Engineer: The target is a cysteine-rich CPCC domain-containing protein from Actinomycetes, possibly just one domain of it, and the binder is a helical miniprotein of 92 residues.

The target sequence is MSETLRSNERYREGSCPCPCCGYLVHDSPPGSYDICRVCFWEDDLVQLRWPWYIDGANSESLVEAQNQYCTDIHAGRSRLSKWFAKKGPLKESEFRPIDPEIDNFDSVHDTKYEWPKDNTLLYWWRSSFWMRNE

The starting binder is DEEEEFERIEEYFERLLRILRVLLEAAAREAGSEEAFEREARRLKRALIGKFELYIAKNFPGMLRYFRYYRRRFERYFERLYRRLLEELRRR

Computed backbone of the complex, before any changes:
């Protein structure tokens, strides 16, 4: 068995990404309510399902939190970003913030789609995203 | 229509608080330390409030605007129960 197969141990411990920042901090599928140690987003499945929904586990929506995180990093206001680059968890390589022009989430106020059976299909940056061609 | 949805949500919420009480009391009985009880209590708190949010989201998504009100009620109940159980654990 190669070292590459054993390196999949990272999927067993923090192998699921935070949807706000993309770092692999969660050891369970979305909805744990655990707090990401990189960006402090609480892992709320409902706010992932509807990324503009506010006042869930987090007061801000997922999209708002992504924008705030990106703004803080670009402004250099996060001392933790340098620490995480050197000593923190890995970031999922294809991760990007939600792009409303191509990531076609429905609205909590006008739901068109049932929930996916596998909630990791809600990860919009992956080819497996269930509403990509809707 | 909203009154019926509110009644169903209230019924589910009250069942969840009863489940929380049973599970927290068991966690306190089985804990080997205060630290072990605190870890399990936080886990249960997160799991149950997440179940409640998901219940609303899947059955009555238009009522999600009230979730934060229920979260505050849940957290007040949890805190009172947790403090009581922690004090009982300390007296053993």
């Amino acid at each position: 068995m190669s070292e590459t197969l054993r390196s999949n141990e990272r999927y067993r411990e923090g192998s699921c990404p935070c949807p706000c920042c993309g770092y692999l901090v969660h050891d369970s599928p979305p909805g744990s309510y655990d707090i990401c140690r990189v960006c402090f987003w609480e892992d709320d499945l409902v706010q992932l399902r509807w990324p503009w929904y506010i006042d869930g586990a987090n007061s801000e929506s997922l999209v708002e939190a992504q924008n705030q995180y990106c703004t803080d990093i670009h402004a250099g206001r996060s001392r933790l970003s340098k620490w995480f680059a050197k000593k923190g968890p890995l970031k999922e390589s294809e991760f990007r913030p939600i792009d409303p022009e191509i990531d076609n989430f429905d609205s909590v106020h006008d739901t068109k789609y049932e929930w996916p059976k596998d909630n990791t299909l809600l990860y919009w940056w992956r080819s497996s995203f269930w509403m990509r061609n809707e | 229509d909203e009154e019926e949805e509110f009644e169903r949500i209230e019924e589910y919420f009250e069942r969840l608080l009863r489940i929380l009480r049973v599970l927290l009391e068991a966690a306190a009985r089985e804990a080997g330390s205060e630290e072990a009880f605190e870890r399990e209590a936080r886990r249960l708190k997160r799991a149950l409030i997440g179940k409640f949010e998901l219940y609303i989201a899947k059955n009555f998504p238009g009522m999600l605007r009230y979730f934060r009100y229920y979260r505050r009620r849940f957290e007040r109940y949890f805190e009172r129960l947790y403090r009581r159980l922690l004090e009982e654990l300390r007296r053993r």

What is the site like?

Analyst: It combines a strand carrying Y33 and D34, a helical stretch with L45 and V46, and loops bearing the aromatic W50, Y53 and W115 and the acidic D44 and D55. The binder meets it with its second and third helices. All the structures and binding effects here come from computation, and none is a measurement.

Engineer: The first trial puts R46A+E53Q into the starting binder. What happens?

Analyst: Predicted binding is sharply reduced. Binder R46 lies against target Y33 and forms a salt bridge with D34, while binder E53 hydrogen-bonds to target Y33 and Y53 and touches V46. Alanine cannot reach as arginine does, and glutamine changes the hydrogen bonding even as it removes a charge near target D44. The variant has no reliable pose, and either replacement could be responsible.

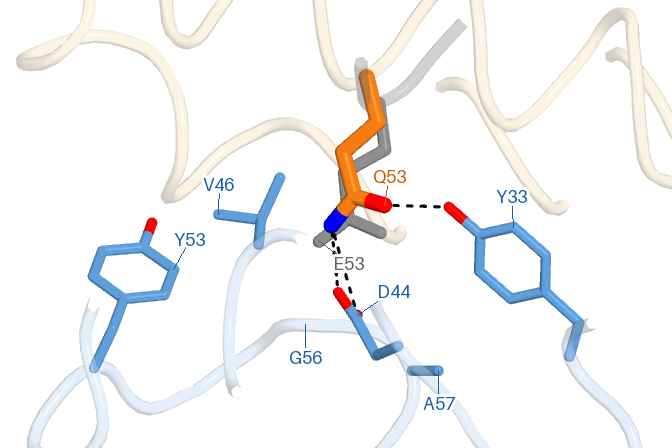
E53Q is shown near target Y33, D44, V46 and Y53, with the old side chain gray, the new one orange and target residues blue. Only one of the repeated predictions is pictured each time, with dashes for its possible hydrogen bonds; a bond that most other predictions lack is treated as absent in the text.

Engineer: What about A57V, in the binder's second helix?

Analyst: It is predicted to be strongly deleterious. Binder A57 rests against target V46, and with valine there is no convincing complex. The space may fit only a small side chain, and branched valine also suits a helix less well.

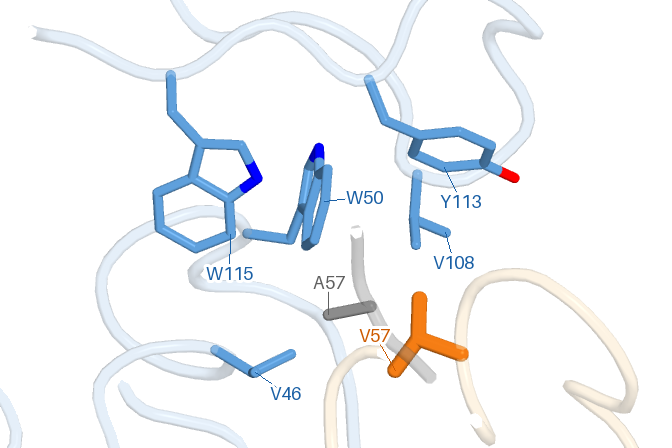
A57V is shown with target V46, W50, V108 and W115.

Engineer: And E53R+L64A?

Analyst: Predicted binding falls steeply. Arginine might seem a good partner for target D44, but it cannot accept hydrogen bonds from the tyrosines as glutamate can. Alanine removes most of binder L64, which sits in the third helix against target V46, W50 and Y53. No dependable pose remains to separate these effects.

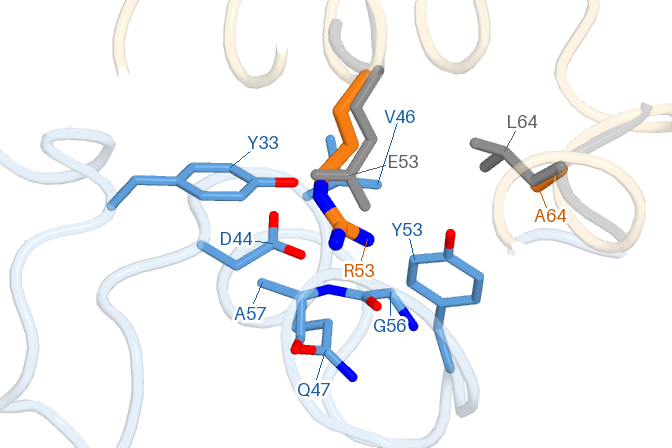
E53R+L64A is laid onto the earlier design's pose near target Y33, D44, V46 and Y53.

Engineer: How does R46M do on its own?

Analyst: Predicted binding is reduced, and the binder's placement becomes uncertain. Methionine is long and flexible enough that it might still lie against target Y33, but it cannot form the salt bridge with D34. That suggests arginine's charged tip matters.

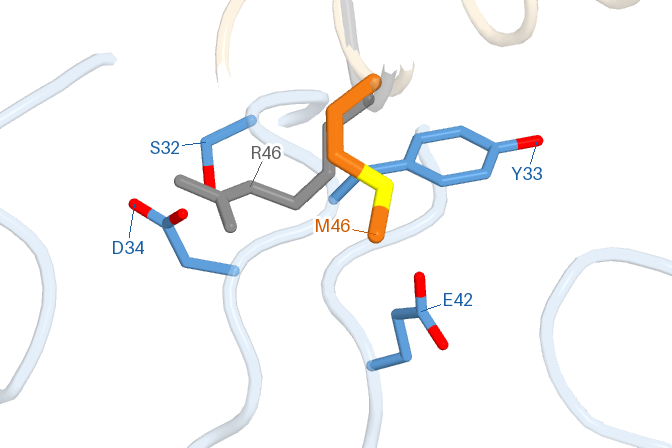
R46M is shown with target S32, Y33, D34 and E42.

Engineer: What does R71Y do in the third helix?

Analyst: The prediction is strongly deleterious. Binder R71 donates a hydrogen bond to the backbone of target A57, and the tyrosine variant finds no trustworthy pose. A rigid ring probably cannot aim a donor at that loop as a flexible, basic side chain can.

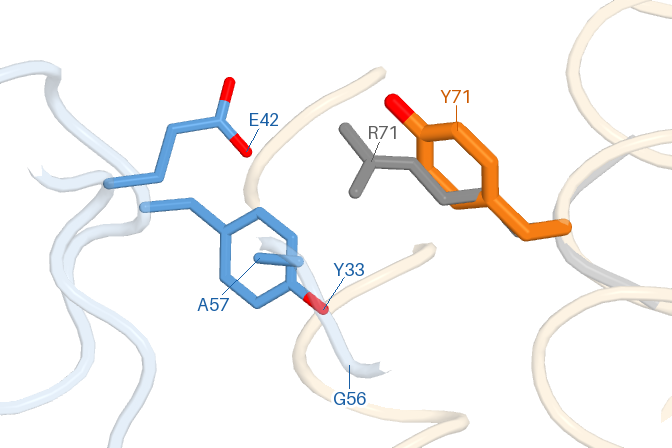
R71Y is laid onto the earlier design's pose near target Y33, E42, G56 and A57.

Engineer: What if the replacement is R46D?

Analyst: Predicted binding is greatly reduced, with no settled pose. Aspartate is too short to cover target Y33 as arginine does, and it puts a negative charge where the partner is D34. Repulsion could explain why it fares worse than uncharged methionine.

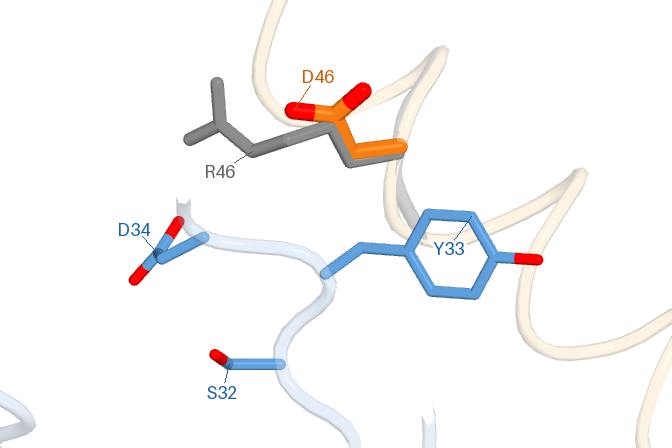
R46D is laid onto the earlier design's pose beside target S32, Y33 and D34.

Engineer: How does R68K fare?

Analyst: It is predicted to be beneficial, and this variant becomes the working design. Binder R68 lies against target D55 and forms a salt bridge with it, and lysine does both too. The charge pairing survives, but the contacts do not explain the gain.

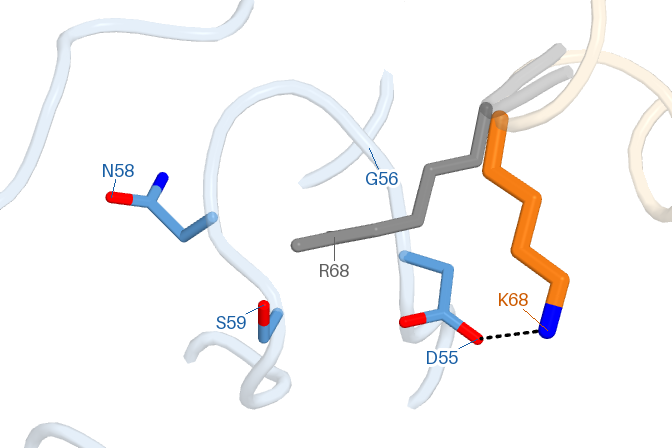
R68K is shown with target D55, G56, N58 and S59.

Engineer: From that working design, what does I49V+L64Y give?

Analyst: A large reduction in predicted binding. Valine shortens binder I49, which touches target Y33, while tyrosine puts a ring and a hydroxyl where L64 meets target V46, W50 and Y53. Lost packing or crowding could each contribute, but the pose is too uncertain to tell.

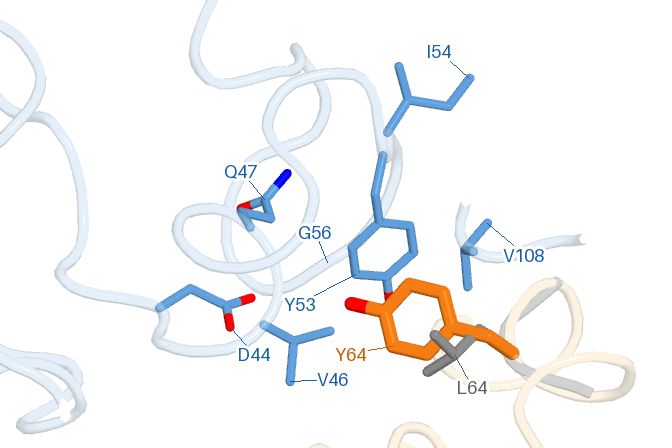
L64Y is laid onto the earlier design's pose near target D44, V46 and Y53.

Engineer: And I49F+L64W?

Analyst: That pair is predicted to be highly deleterious. Both positions stay hydrophobic, but large rings replace the aliphatic side chains facing target Y33 and the V46, W50 and Y53 patch. No credible complex emerges, perhaps because the rings hold the helices away from the target.

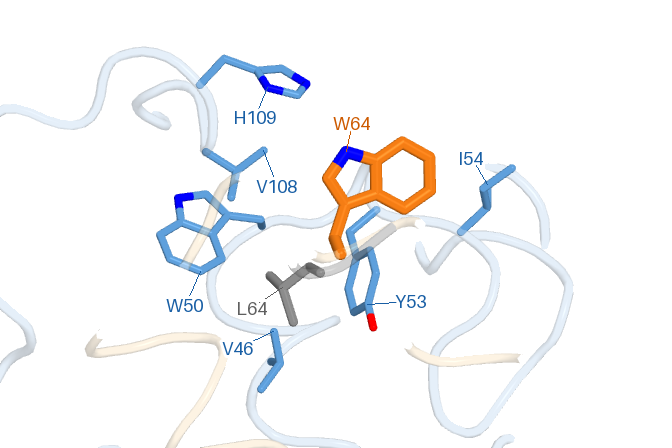
L64W, from I49F+L64W, is laid onto the earlier design's pose near target V46, W50 and Y53.

Engineer: What comes of R46I+L64W?

Analyst: Predicted binding drops a long way, without a reliable pose. Isoleucine gives up the salt bridge to target D34, and tryptophan adds bulk against W50 and Y53. This agrees with the other replacements of binder R46, though the pair cannot show which change costs more.

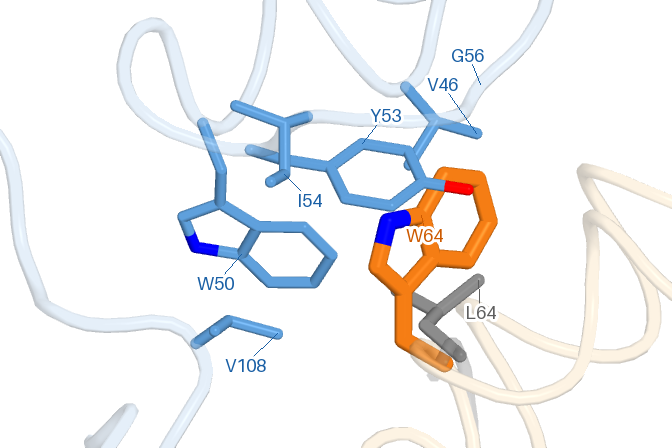
L64W, from R46I+L64W, is laid onto the earlier design's pose near target V46, W50, Y53 and V108.

Engineer: What about P61V, in the binder's third helix?

Analyst: Predicted binding is much reduced. Proline only grazes target W50 and V108, whereas valine packs properly on W50. However, binder E53 loses its hydrogen bond to target Y53, and binder L64 loses contact with W50. Proline may set the local backbone shape that positions those residues, so a closer contact here comes at a cost elsewhere.

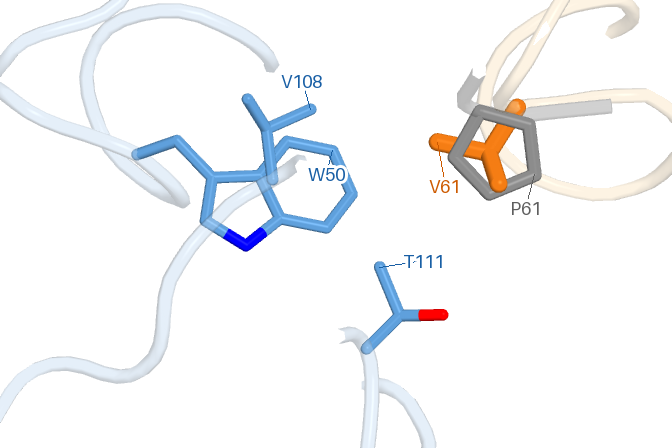
P61V is shown with target W50, V108 and T111.

Engineer: What is the outcome of E25R+A47R+R84E?

Analyst: Predicted binding is improved, and all three enter the working design. Binder positions 25 and 84, in the first and third helices, make no lasting target contact before or after. A47 makes none either, and R47 just brushes target S32.

Meanwhile binder R46 gains a hydrogen bond to the backbone of target Y33 and packs against I35 and E42, while binder I49 leaves Y33 and L64 leaves V46. The new seating of R46 may account for the gain, but no single replacement can be credited.

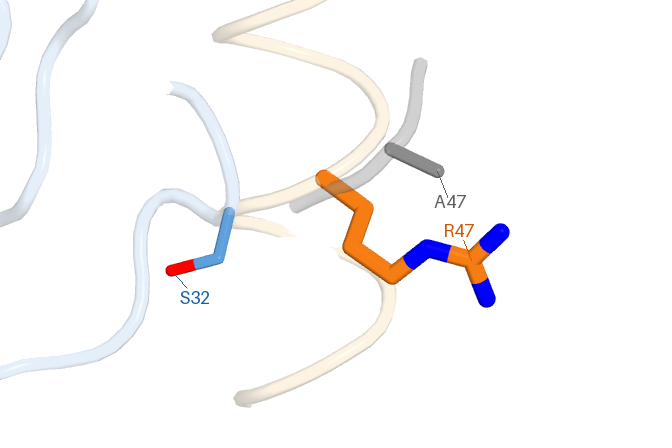
A47R is shown beside target S32.

Engineer: How does L64W behave alone in this working design?

Analyst: It is predicted to be severely deleterious. Leucine here contacts target W50 and Y53, and tryptophan leaves no well-defined complex. This trial isolates the replacement, and suggests that the space beside those rings cannot take so large a side chain.

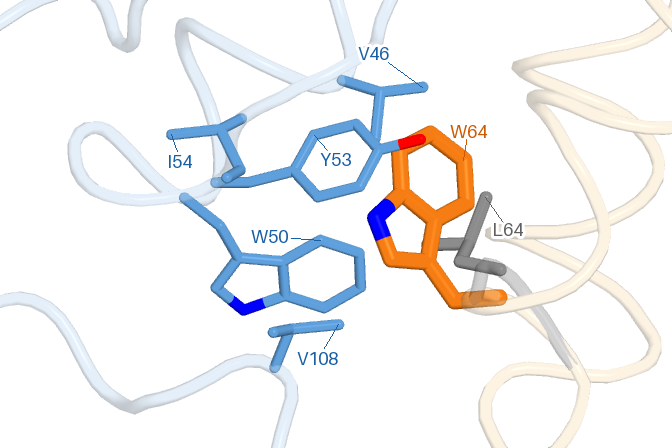
L64W is laid onto the earlier design's pose near target V46, W50, Y53 and V108.

Engineer: And R47K?

Analyst: The predicted effect is about neutral, so the working design keeps R47. Arginine's light touch on target S32 becomes a hydrogen bond from lysine to the S32 backbone. Either long, basic residue seems acceptable, and an extra hydrogen bond need not improve a design.

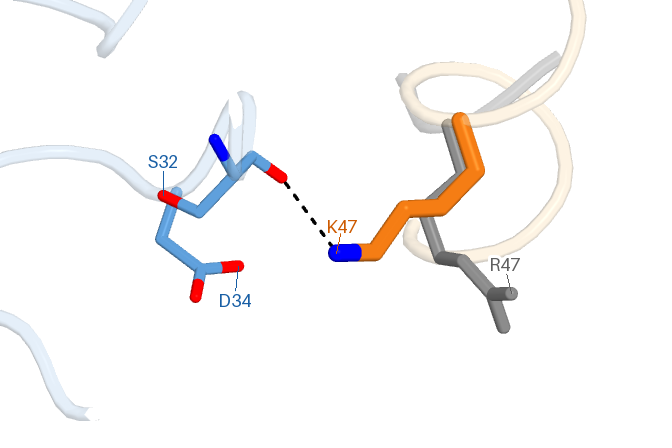
R47K is shown with target S32 and D34.

Engineer: What does E53T do?

Analyst: Predicted binding is heavily reduced, and the pose becomes unreliable. Threonine removes the negative charge near target D44, but is probably too short to link Y33 and Y53 or to touch V46 as glutamate does. Those contacts appear to outweigh any repulsion.

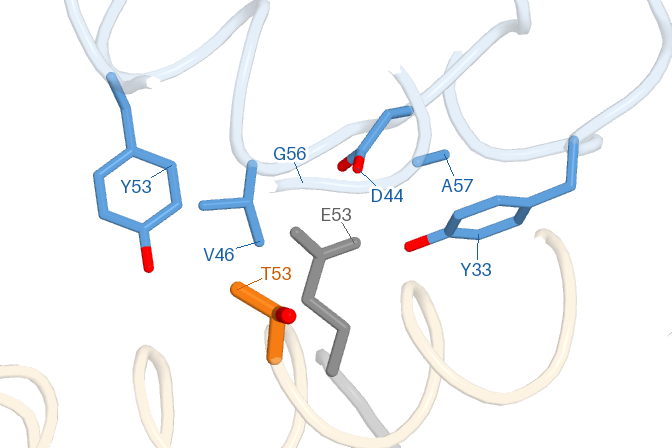
E53T is shown with target Y33, D44, V46 and Y53.

Engineer: How about R71K+L89F?

Analyst: The pair is predicted to be beneficial and joins the working design. By this stage binder R71 hydrogen-bonds to the backbone of target G56, and lysine reaches the backbones of both G56 and A57. Binder position 89, in the third helix, has no sustained target contact with either residue. Lysine's fit to the loop is a plausible cause, but an indirect effect of phenylalanine cannot be excluded.

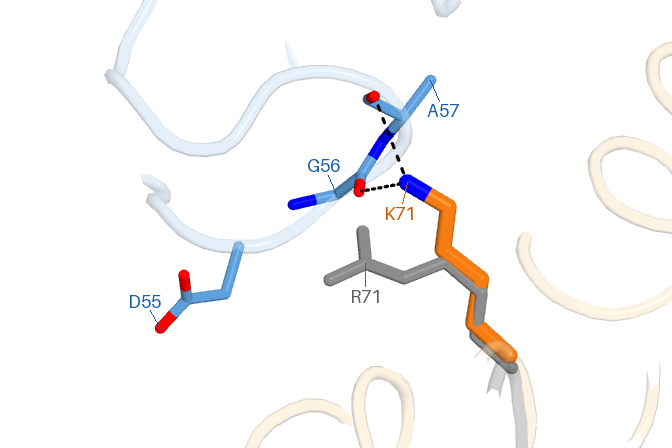
R71K is shown with target D55, G56 and A57.

Engineer: And E53F+L64Y+K71Y?

Analyst: Predicted binding is far weaker, with no believable pose. Phenylalanine cannot hydrogen-bond to target Y33 and Y53, tyrosine at 64 may crowd W50 and Y53, and tyrosine at 71 removes the amine that meets the G56 and A57 backbone. The individual costs cannot be separated.

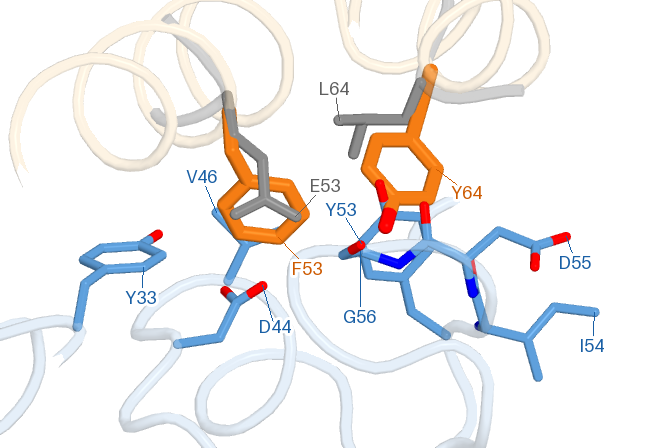
E53F+L64Y is laid onto the earlier design's pose near target Y33, D44, V46, Y53 and G56.

Engineer: Which design is best overall?

Analyst: The one carrying E25R+A47R+R68K+R71K+R84E+L89F. Its predicted binding is greatly improved over the start, and its interface is modelled with confidence. In this complex it is binder R47 that forms the salt bridge with target D34.

Its sequence is DEEEEFERIEEYFERLLRILRVLLRAAAREAGSEEAFEREARRLKRRLIGKFELYIAKNFPGMLRYFKYYKRRFERYFERLYRELLEEFRRR

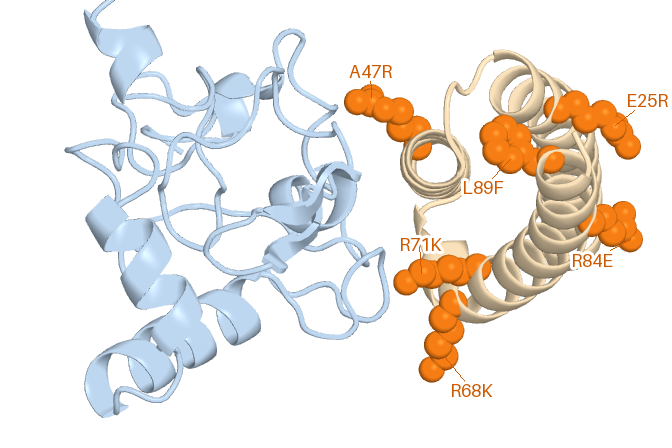
The whole final complex is shown with the target pale blue, the binder pale orange and side chains that differ from the start as orange spheres.

Engineer: So what does this target want from a binder?

Analyst: On the second helix, the predictions favor arginine at 46 to meet target Y33, I35 and E42, a long basic residue at 47 near S32 and D34, and glutamate at 53 to link the target's Y33 and Y53. They favor a small alanine at 57 against target V46. Binder L54 on target L45 and W115, K58 on W115 and F67 on G56 also contribute contacts, though no trial varies them.

On the third helix, they favor proline at 61, leucine at 64 against target W50 and Y53, and lysine at 68 for D55. Position 71 suits a flexible, basic donor for the G56 and A57 backbone, with lysine in the best design. They argue against uncharged or acidic residues at 46, giving up glutamate at 53, valine at 57 or 61, and bulky rings at 64 or 71.